The target was a toxin from Candidatus Microthrix parvicella, possibly a single domain of it.

Target sequence: MTGPRYELVPAALRHHIDIDDTLHAIDKALSEFHLDAEPPRRPHDRVLVIGPDRSGLLLEVVHIPTDTAYRVIHSMRLRPGTRAKYL

Starting nanobody binder, numbered sequentially along the chain: QVQLVESGGGVVQAGGSLRLSCAASGSNVRIYSMAWYRQAPGNVRRLVAAIFIFTGRINYEDSVRGRFTISRDNAENTVSLQMNSLKPEDTAIYYCNVRYRREGGDSPYNSWGQGTQVTVSS

Predicted structure:
């Protein structure tokens, strides 16, 4: 077993992005942006990733890195607003 | 604002090696990523390798994986690209890229080097 472990929460499945495409986007990220924790509402740091799926279409993915895994909380096609701010 | 100083380009025969270096300087900034891009004539600028500071993740373009190594030094303000087993298709202008934010702010910024030519002859 050579890849990082991951978990997808229900919210990450809402937009029906295949897990392998989500993982591809993380692996091939063009951008990562660290989003600081904002307790109590957002108690964990998050990482916003912009990267391609396996066909080359850009996804926006948000995960919470833990000691042992990436906890994916958001995965969908890159929205124009996210592109404008972070790409 | 982050200032970038690139060095290490040149002409080398196929199969050879080069090491690119990029020193980043600036006050009151928090660097998020350091990367190398390249642009061949007639093509768009494309990512070659990146280090993402928060996660520690390193990403490589598929065509350079196993041949190129991106690294930061202990001061973490210098990024290097060791390029081994160079091929003619690696010929391009290589650009250092740093993404950062100002302390106290959350807006992303980019700084780009002026570019350094790498030419790999057959």
């Amino acid at each position: 077993m050579t890849g990082p472990r991951y978990e997808l929460v229900p919210a990450a499945l809402r937009h029906h992005i295949d897990i392998d495409d989500t993982l591809h986007a993380i692996d091939k990220a063009l951008s990562e942006f660290h989003l600081d924790a904002e307790p109590p509402r957002r108690p964990h740091d998050r990482v916003l990733v912009i990267g391609p799926d396996r066909s080359g279409l850009l996804l926006e993915v948000v995960h919470i890195p833990t000691d042992t895994a990436y906890r994916v909380i958001h995965s969908m096609r890159l929205r124009p607003g996210t592109r404008a701010k972070y790409l | 604002q982050v200032q970038l100083v690139e060095s290490g380009g040149g002409v080398v025969q196929a199969g050879g090696s080069l090491r690119l270096s990029c020193a980043a300087s600036g006050s009151n900034v928090r660097i998020y990523s350091m990367a190398w891009y390249r642009q061949a004539p007639g093509n768009v600028r494309r990512l070659v390798a990146a280090i993402f500071i928060f996660t520690g993740r390193i990403n490589y373009e598929d065509s350079v994986r196993g041949r190129f190594t991106i690294s930061r030094d202990n001061a973490e303000n210098t990024v290097s690209l060791q390029m081994n087993s160079l091929k003619p298709e690696d010929t391009a202008i290589y650009y250092c890229n740093v993404r950062y934010r100002r302390e106290g702010g959350d807006s992303p910024y980019n700084s780009w080097g002026q570019g350094t030519q790498v030419t790999v002859s057959s």

All structures and effects on binding were computed, and none was measured experimentally.

The first mutant carried Phe54Ile in the binder's CDR2 loop, where the phenylalanine had rested against target His34, Asp45, Val47 and Pro65. The substitution was judged a loss for predicted binding relative to the starting design. Ile54 retained only the contact with His34, suggesting that the smaller, branched side chain could not span the patch covered by the ring. The starting design remained the current lead.

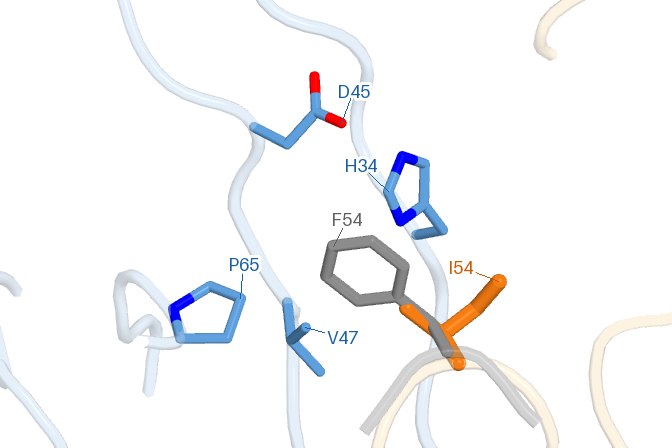
Phe54Ile near target His34, Asp45, Val47 and Pro65, with the old side chain in gray, the new one in orange and target residues in blue. Throughout, dashed lines are the polar contacts of just the one model drawn; only those that persist from model to model count as bonds in the text.

Arg57Tyr replaced a CDR2 arginine that touched target Ile26, formed a salt bridge with Glu32 and hydrogen-bonded to Tyr70. Predicted binding deteriorated sharply against the current lead. The mutant could not be placed reliably on the target, so its contacts offered no explanation, although a rigid ring may have fitted poorly where a flexible chain had lain.

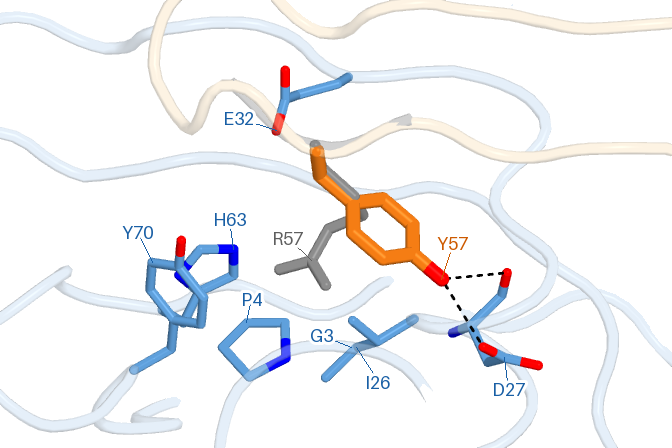
Arg57Tyr with target residues including Ile26, Asp27, Glu32, His63 and Tyr70.

In CDR3, Pro108Leu altered a proline seated against target Phe33, Lys85 and Tyr86. On this prediction, the substitution would make binding much weaker. Leu108 still met Phe33 and Tyr86 but not Lys85. Binder Leu47 also lost target Leu30, and binder Arg101 lost its salt bridge to Asp36. Proline's compact ring and restricted backbone probably helped set how the loop met the target.

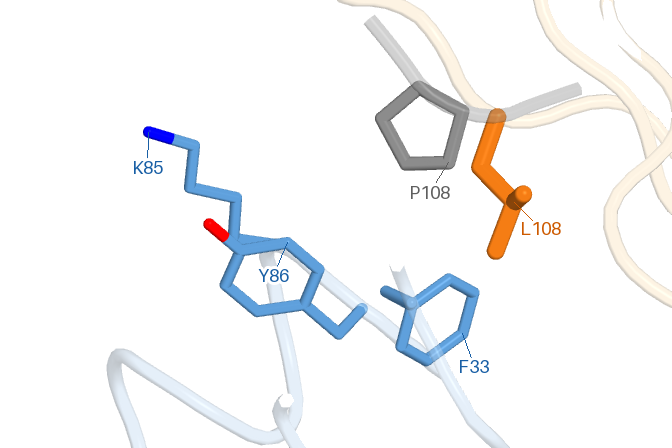
Pro108Leu beside target Phe33, Lys85 and Tyr86.

Phe52Arg placed a charge at a CDR2 position whose ring had lain along target Ala29, Leu30, Ser31 and Glu32. With arginine swapped in, the nanobody ended up a far weaker predicted binder. No dependable bound arrangement emerged, and the loss of a flat face against this stretch was only a possible cause.

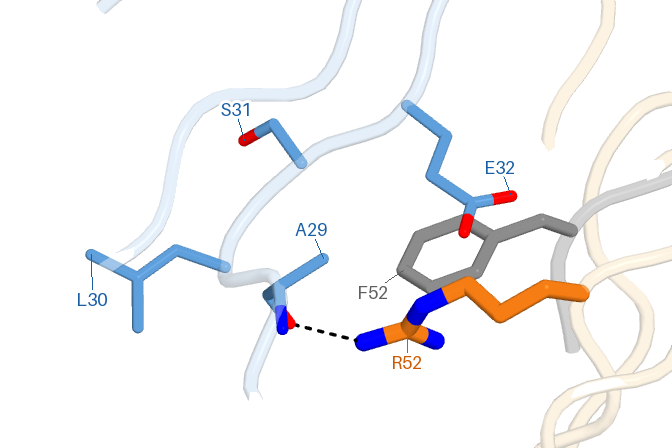
Phe52Arg alongside target Ala29, Leu30, Ser31 and Glu32.

Thr55Lys lengthened a CDR2 residue that hydrogen-bonded to target Glu32 and sat against both Glu32 and Val47. Under this substitution, computed affinity moved downward. Lys55 formed no salt bridge with Glu32 and merely grazed target Pro65, Thr66 and Asp67. A complementary charge on a long chain apparently could not replace a hydroxyl held at hydrogen-bonding distance.

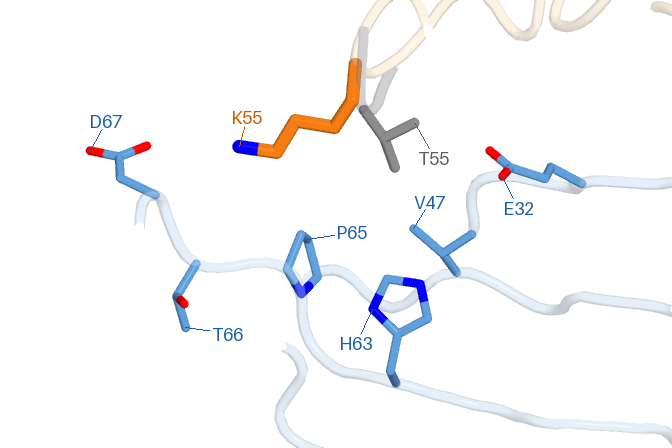
Thr55Lys with target Glu32, Val47, His63, Pro65, Thr66 and Asp67.

Arg57Asn put a short, neutral amide in place of the binder arginine that contacted target Ile26, Glu32 and Tyr70. Of the current lead and this mutant, neither was clearly the better predicted binder, and the substitution was not kept. Asn57 made just a hydrogen bond to Glu32. Taken with the tyrosine result, this suggested that a well-fitting polar partner for Glu32 mattered more than positive charge.

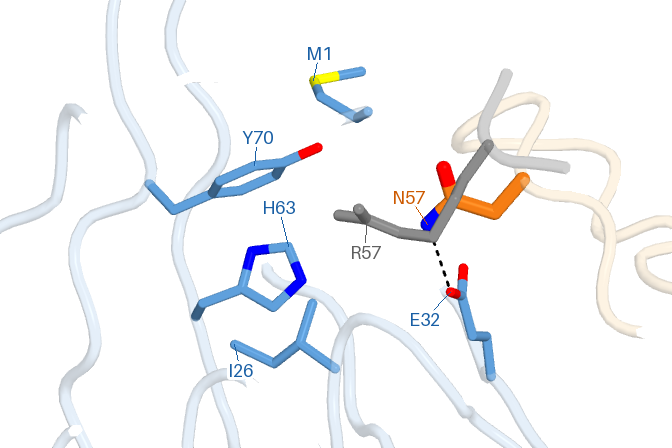
Arg57Asn with target residues including Ile26, Glu32, His63 and Tyr70.

Phe52Met exchanged the binder ring covering target Ala29 through Glu32 for a flexible hydrophobic chain. The prediction marked it as a heavy loss for binding. As with arginine, the mutant's position on the target was uncertain. Hydrophobicity alone therefore seemed insufficient, pointing to a need for aromatic shape.

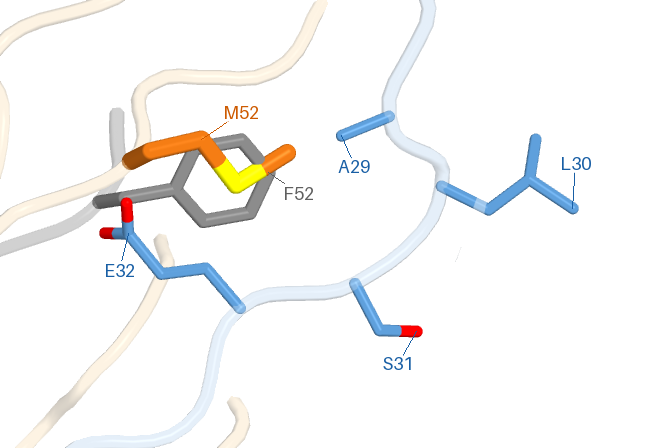
Phe52Met alongside target Ala29, Leu30, Ser31 and Glu32.

Arg99Asn shortened a CDR3 residue that hydrogen-bonded to target Ser31 and to the backbone of Tyr86. Modelled binding declined relative to the current lead. Asn99 only brushed Ser31, probably because its amide lacked the reach to bridge the two target segments.

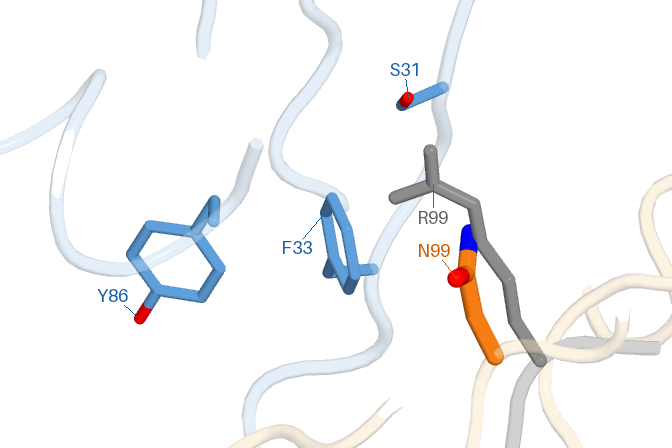
Arg99Asn near target Ser31, Phe33 and Tyr86.

Arg99Gly removed the same binder side chain, the partner of target Ser31 and Tyr86, altogether. The calculation indicated that this would weaken binding. Gly99 had no persistent contact with the target, and binder Arg57 lost its hydrogen bond to target Tyr70. The missing polar contacts were a plausible cause, perhaps compounded by a more flexible backbone.

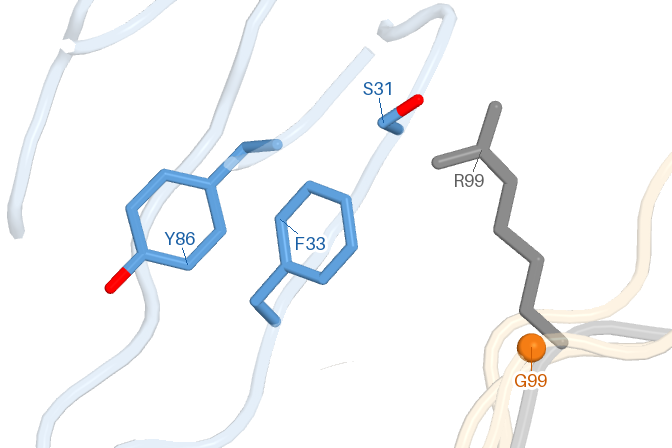
Arg99Gly near target Ser31, Phe33 and Tyr86.

Arg99Phe set an aromatic ring where the arginine had bonded to target Ser31 and Tyr86. With phenylalanine in place, the nanobody came out a weaker predicted binder. Phe99 lay against target Phe33 and Tyr86, while binder Leu47 lost contact with target Leu30. In this background, the new packing apparently did not repay the lost hydrogen bonds.

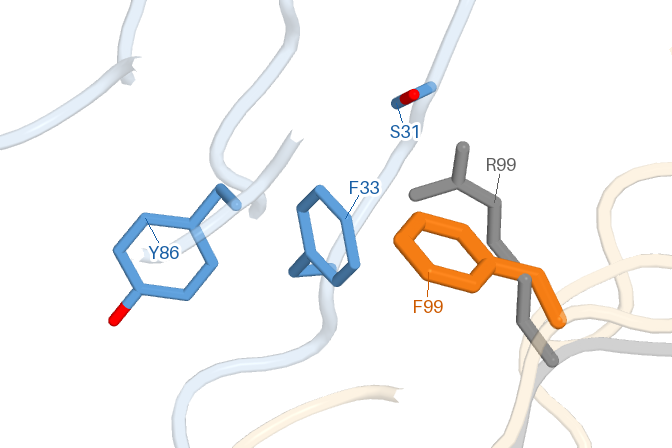
Arg99Phe near target Ser31, Phe33 and Tyr86.

In CDR1, Tyr32Asn replaced a binder tyrosine that leaned on target His34. Predicted affinity moved upward. Asn32 hydrogen-bonded to the backbone of target Glu32 and His34 and touched Phe33, and binder Arg101 gained contact with His34. A small amide can both donate and accept hydrogen bonds, which likely suited the exposed backbone of this target strand better than a bulky ring did. The mutant became the current lead.

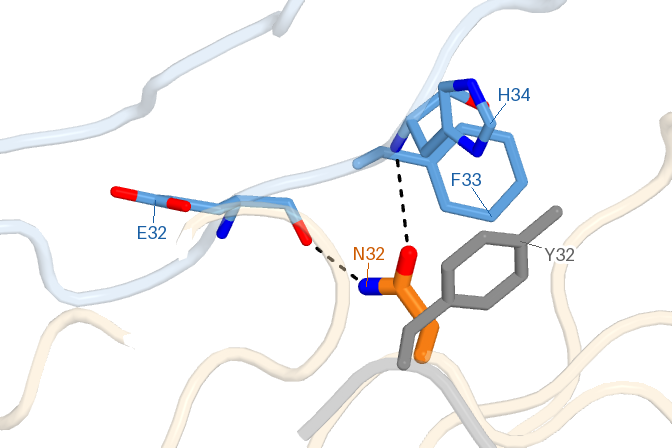
Binder Tyr32Asn beside target Glu32, Phe33 and His34.

On that background, Thr55Met replaced the binder threonine that bonded to target Glu32 and rested against Val47. Of the two designs, the current lead was the better predicted binder. Met55 spread over target Glu32, Val47, His63 and Pro65 but made no hydrogen bond, and binder Arg57 lost a salt bridge to target Asp27 that was present in the current lead. As with lysine, extra length seemed a poor trade for the hydroxyl.

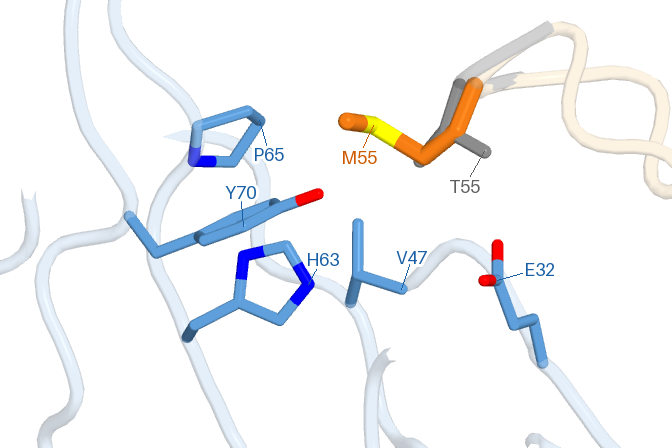
Thr55Met with target Glu32, Val47, His63, Pro65 and Tyr70.

Asn59Tyr changed a CDR2 residue that lay against target Lys28 and hydrogen-bonded to the backbone of Lys28 and Ala29. The substitution counted as a gain for predicted binding. The contacts did not explain this, since Tyr59 only skimmed those two residues. Binder Phe52 also lost target Ala29, and the salt bridges from binder Arg57 to target Asp27 and from binder Asp62 to target Lys28 disappeared. Asn59Tyr was carried forward with Tyr32Asn.

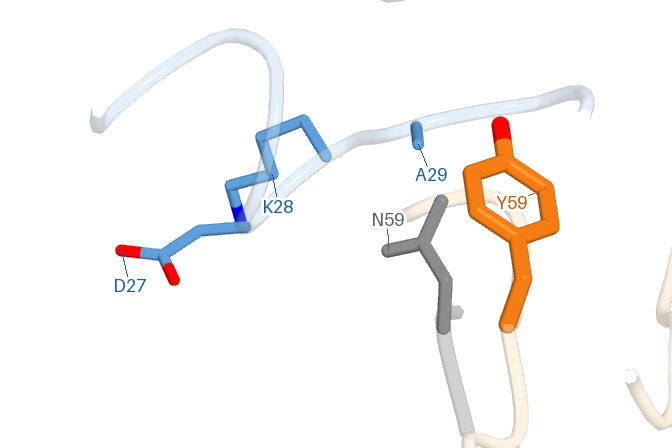
Asn59Tyr beside target Asp27, Lys28 and Ala29.

Phe52Tyr added a hydroxyl to the binder ring, which now covered target Leu30, Ser31 and Glu32. Predicted binding held roughly steady against the current lead, and phenylalanine was retained. Tyr52 hydrogen-bonded to the backbone of target Ala29 and Leu30 and lay along Ala29, Ser31 and Glu32, while binder Tyr59 settled against target Lys28. The preserved ring probably accounted for the tolerance, and the new bonds may only have offset the cost of taking a hydroxyl out of water.

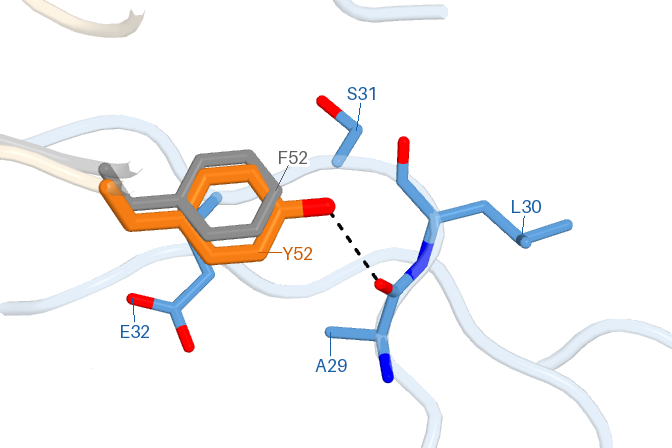
Phe52Tyr alongside target Ala29, Leu30, Ser31 and Glu32.

Tyr59Asp introduced an acid where the binder tyrosine had lightly touched target Lys28 and Ala29. According to the prediction, this would make binding much weaker. Asp59 kept only a glancing contact with Ala29 and did not pair with Lys28. Binder Phe52 lost target Leu30, and binder Arg99 lost a contact it had acquired with target Phe33. An unpaired charge near target backbone carbonyls may have been costly where the neutral asparagine and tyrosine were not.

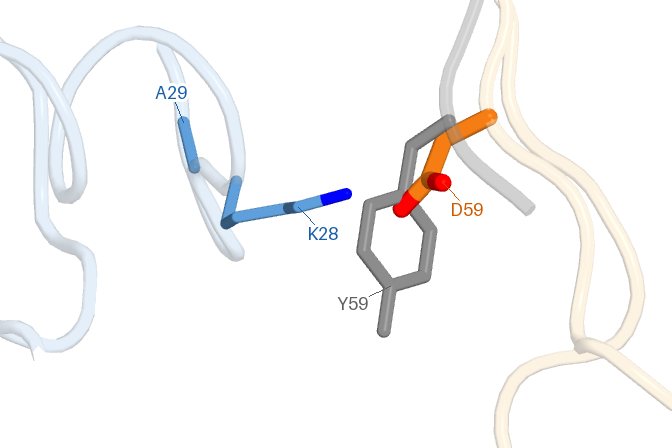
Tyr59Asp beside target Lys28 and Ala29.

Arg57Tyr was next made in the current lead, where the arginine hydrogen-bonded to the backbone of target Asp27 and Ala29, rested on Ala29 and Glu32, and formed a salt bridge with Glu32. The swap left a far weaker predicted binder. Again no trustworthy placement was obtained, consistent with a site that accepted arginine or a small amide but not this bulky ring.

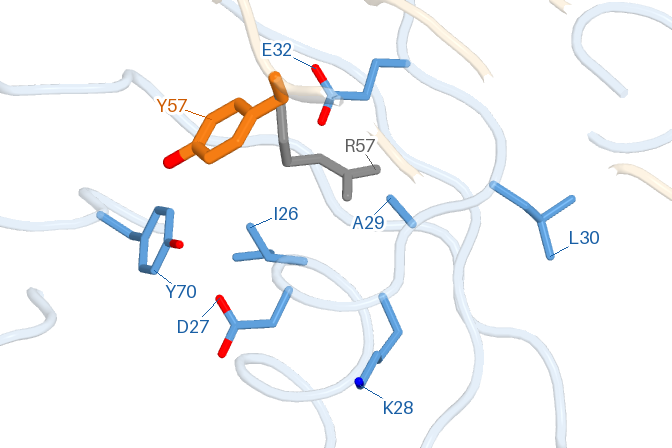
The Arg57Tyr mutant laid onto the earlier design's pose, with target Ile26 through Leu30, Glu32 and Tyr70.

Arg101Lys exchanged one basic residue for another in CDR3, where the arginine touched target His34, bonded to its backbone and formed a salt bridge with Asp36. Computed affinity rose. Lys101 kept all these interactions and added contact with target Phe33. Binder Asp106 also came against target Leu35 and Asp36 and bonded to the Asp36 backbone, although binder Phe52 lost target Leu30. The smaller charged group may have let the loop settle closer. The substitution joined the other two in the current lead.

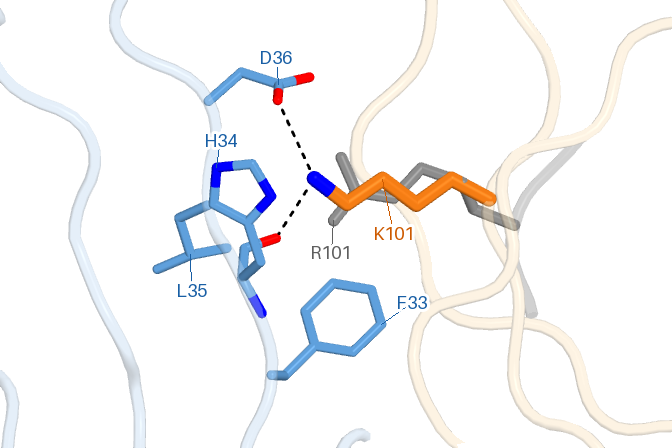
Arg101Lys with target Phe33, His34, Leu35 and Asp36.

Arg99Glu reversed the charge of a binder residue that now touched target Phe33 as well as bonding to Ser31 and the Tyr86 backbone. Neither the mutant nor the current lead stood out as the better predicted binder, so arginine stayed. Glu99 retained only the Phe33 contact. The contacts did not explain why losing the hydrogen bonds was tolerated here but not with asparagine, glycine or phenylalanine. The intervening substitutions may have reduced reliance on them, but residue and background had both changed.

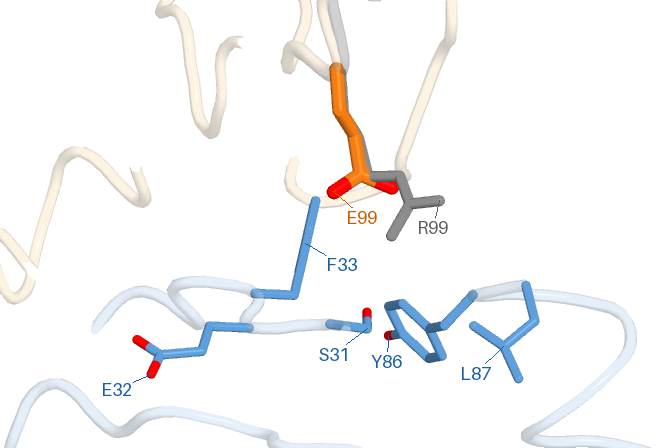
Arg99Glu with target Ser31, Glu32, Phe33, Tyr86 and Leu87.

Pro108Leu was made in the same background, where the binder proline still sat against target Phe33, Lys85 and Tyr86. It was rated a large loss for predicted binding. Leu108 touched only Phe33, binder Arg57 lost its packing and backbone bond with target Ala29, and binder Asp106 lost target Leu35. Binder Phe52 regained target Leu30. Disruption beyond the substituted site in both backgrounds supported a role for proline in positioning CDR3.

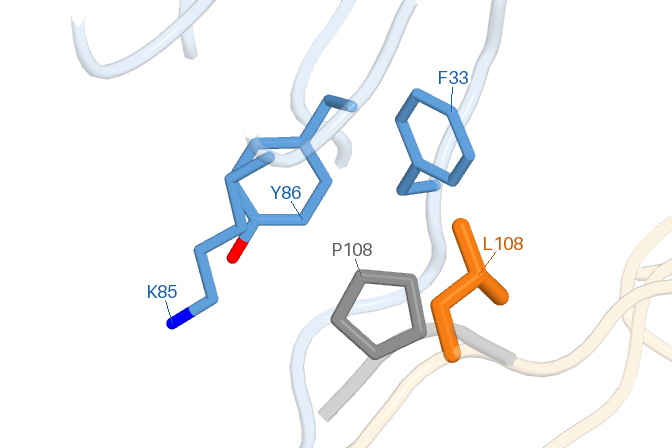
Pro108Leu in the Lys101 background, beside target Phe33, Lys85 and Tyr86.

The best design overall combined Tyr32Asn, Asn59Tyr and Arg101Lys. It was predicted to bind far better than the starting design, and its interface was modelled with confidence.

Final sequence: QVQLVESGGGVVQAGGSLRLSCAASGSNVRINSMAWYRQAPGNVRRLVAAIFIFTGRIYYEDSVRGRFTISRDNAENTVSLQMNSLKPEDTAIYYCNVRYKREGGDSPYNSWGQGTQVTVSS

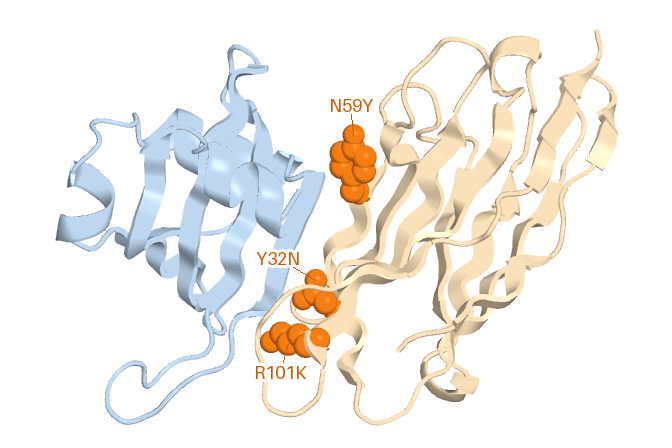
The final complex, with the target in pale blue, the binder in pale orange and side chains that differ from the start as orange spheres.

Taken together, the predictions favored a binder that followed the target strand from Leu30 to Leu35 and its flanking loop residues, pairing backbone hydrogen bonds with closely fitted rings. The binder's packing relied on an aromatic residue at position 52 (phenylalanine or tyrosine), on Phe54 against target His34, Asp45, Val47 and Pro65, and on Pro108 against target Phe33, Lys85 and Tyr86. Its preferred polar residues were a small amide at 32 for the strand backbone, threonine at 55 and arginine or asparagine at 57 for target Glu32, and lysine at 101 for target His34 and Asp36. Tyrosine was favored at 59 and rested on target Leu30 in the final model, though the source of its advantage remained unclear. Arginine was a sound choice at 99, with glutamate comparable in the final background.

The predictions argued most strongly against non-aromatic residues at binder position 52, tyrosine at 57, aspartate at 59 and leucine at 108. They also disfavored isoleucine at 54, long side chains at 55 and, in the starting background, asparagine, glycine or phenylalanine at 99. Added contacts or a nearby opposite charge did not by themselves improve expected binding, which appeared to depend more on the shape and reach of each side chain.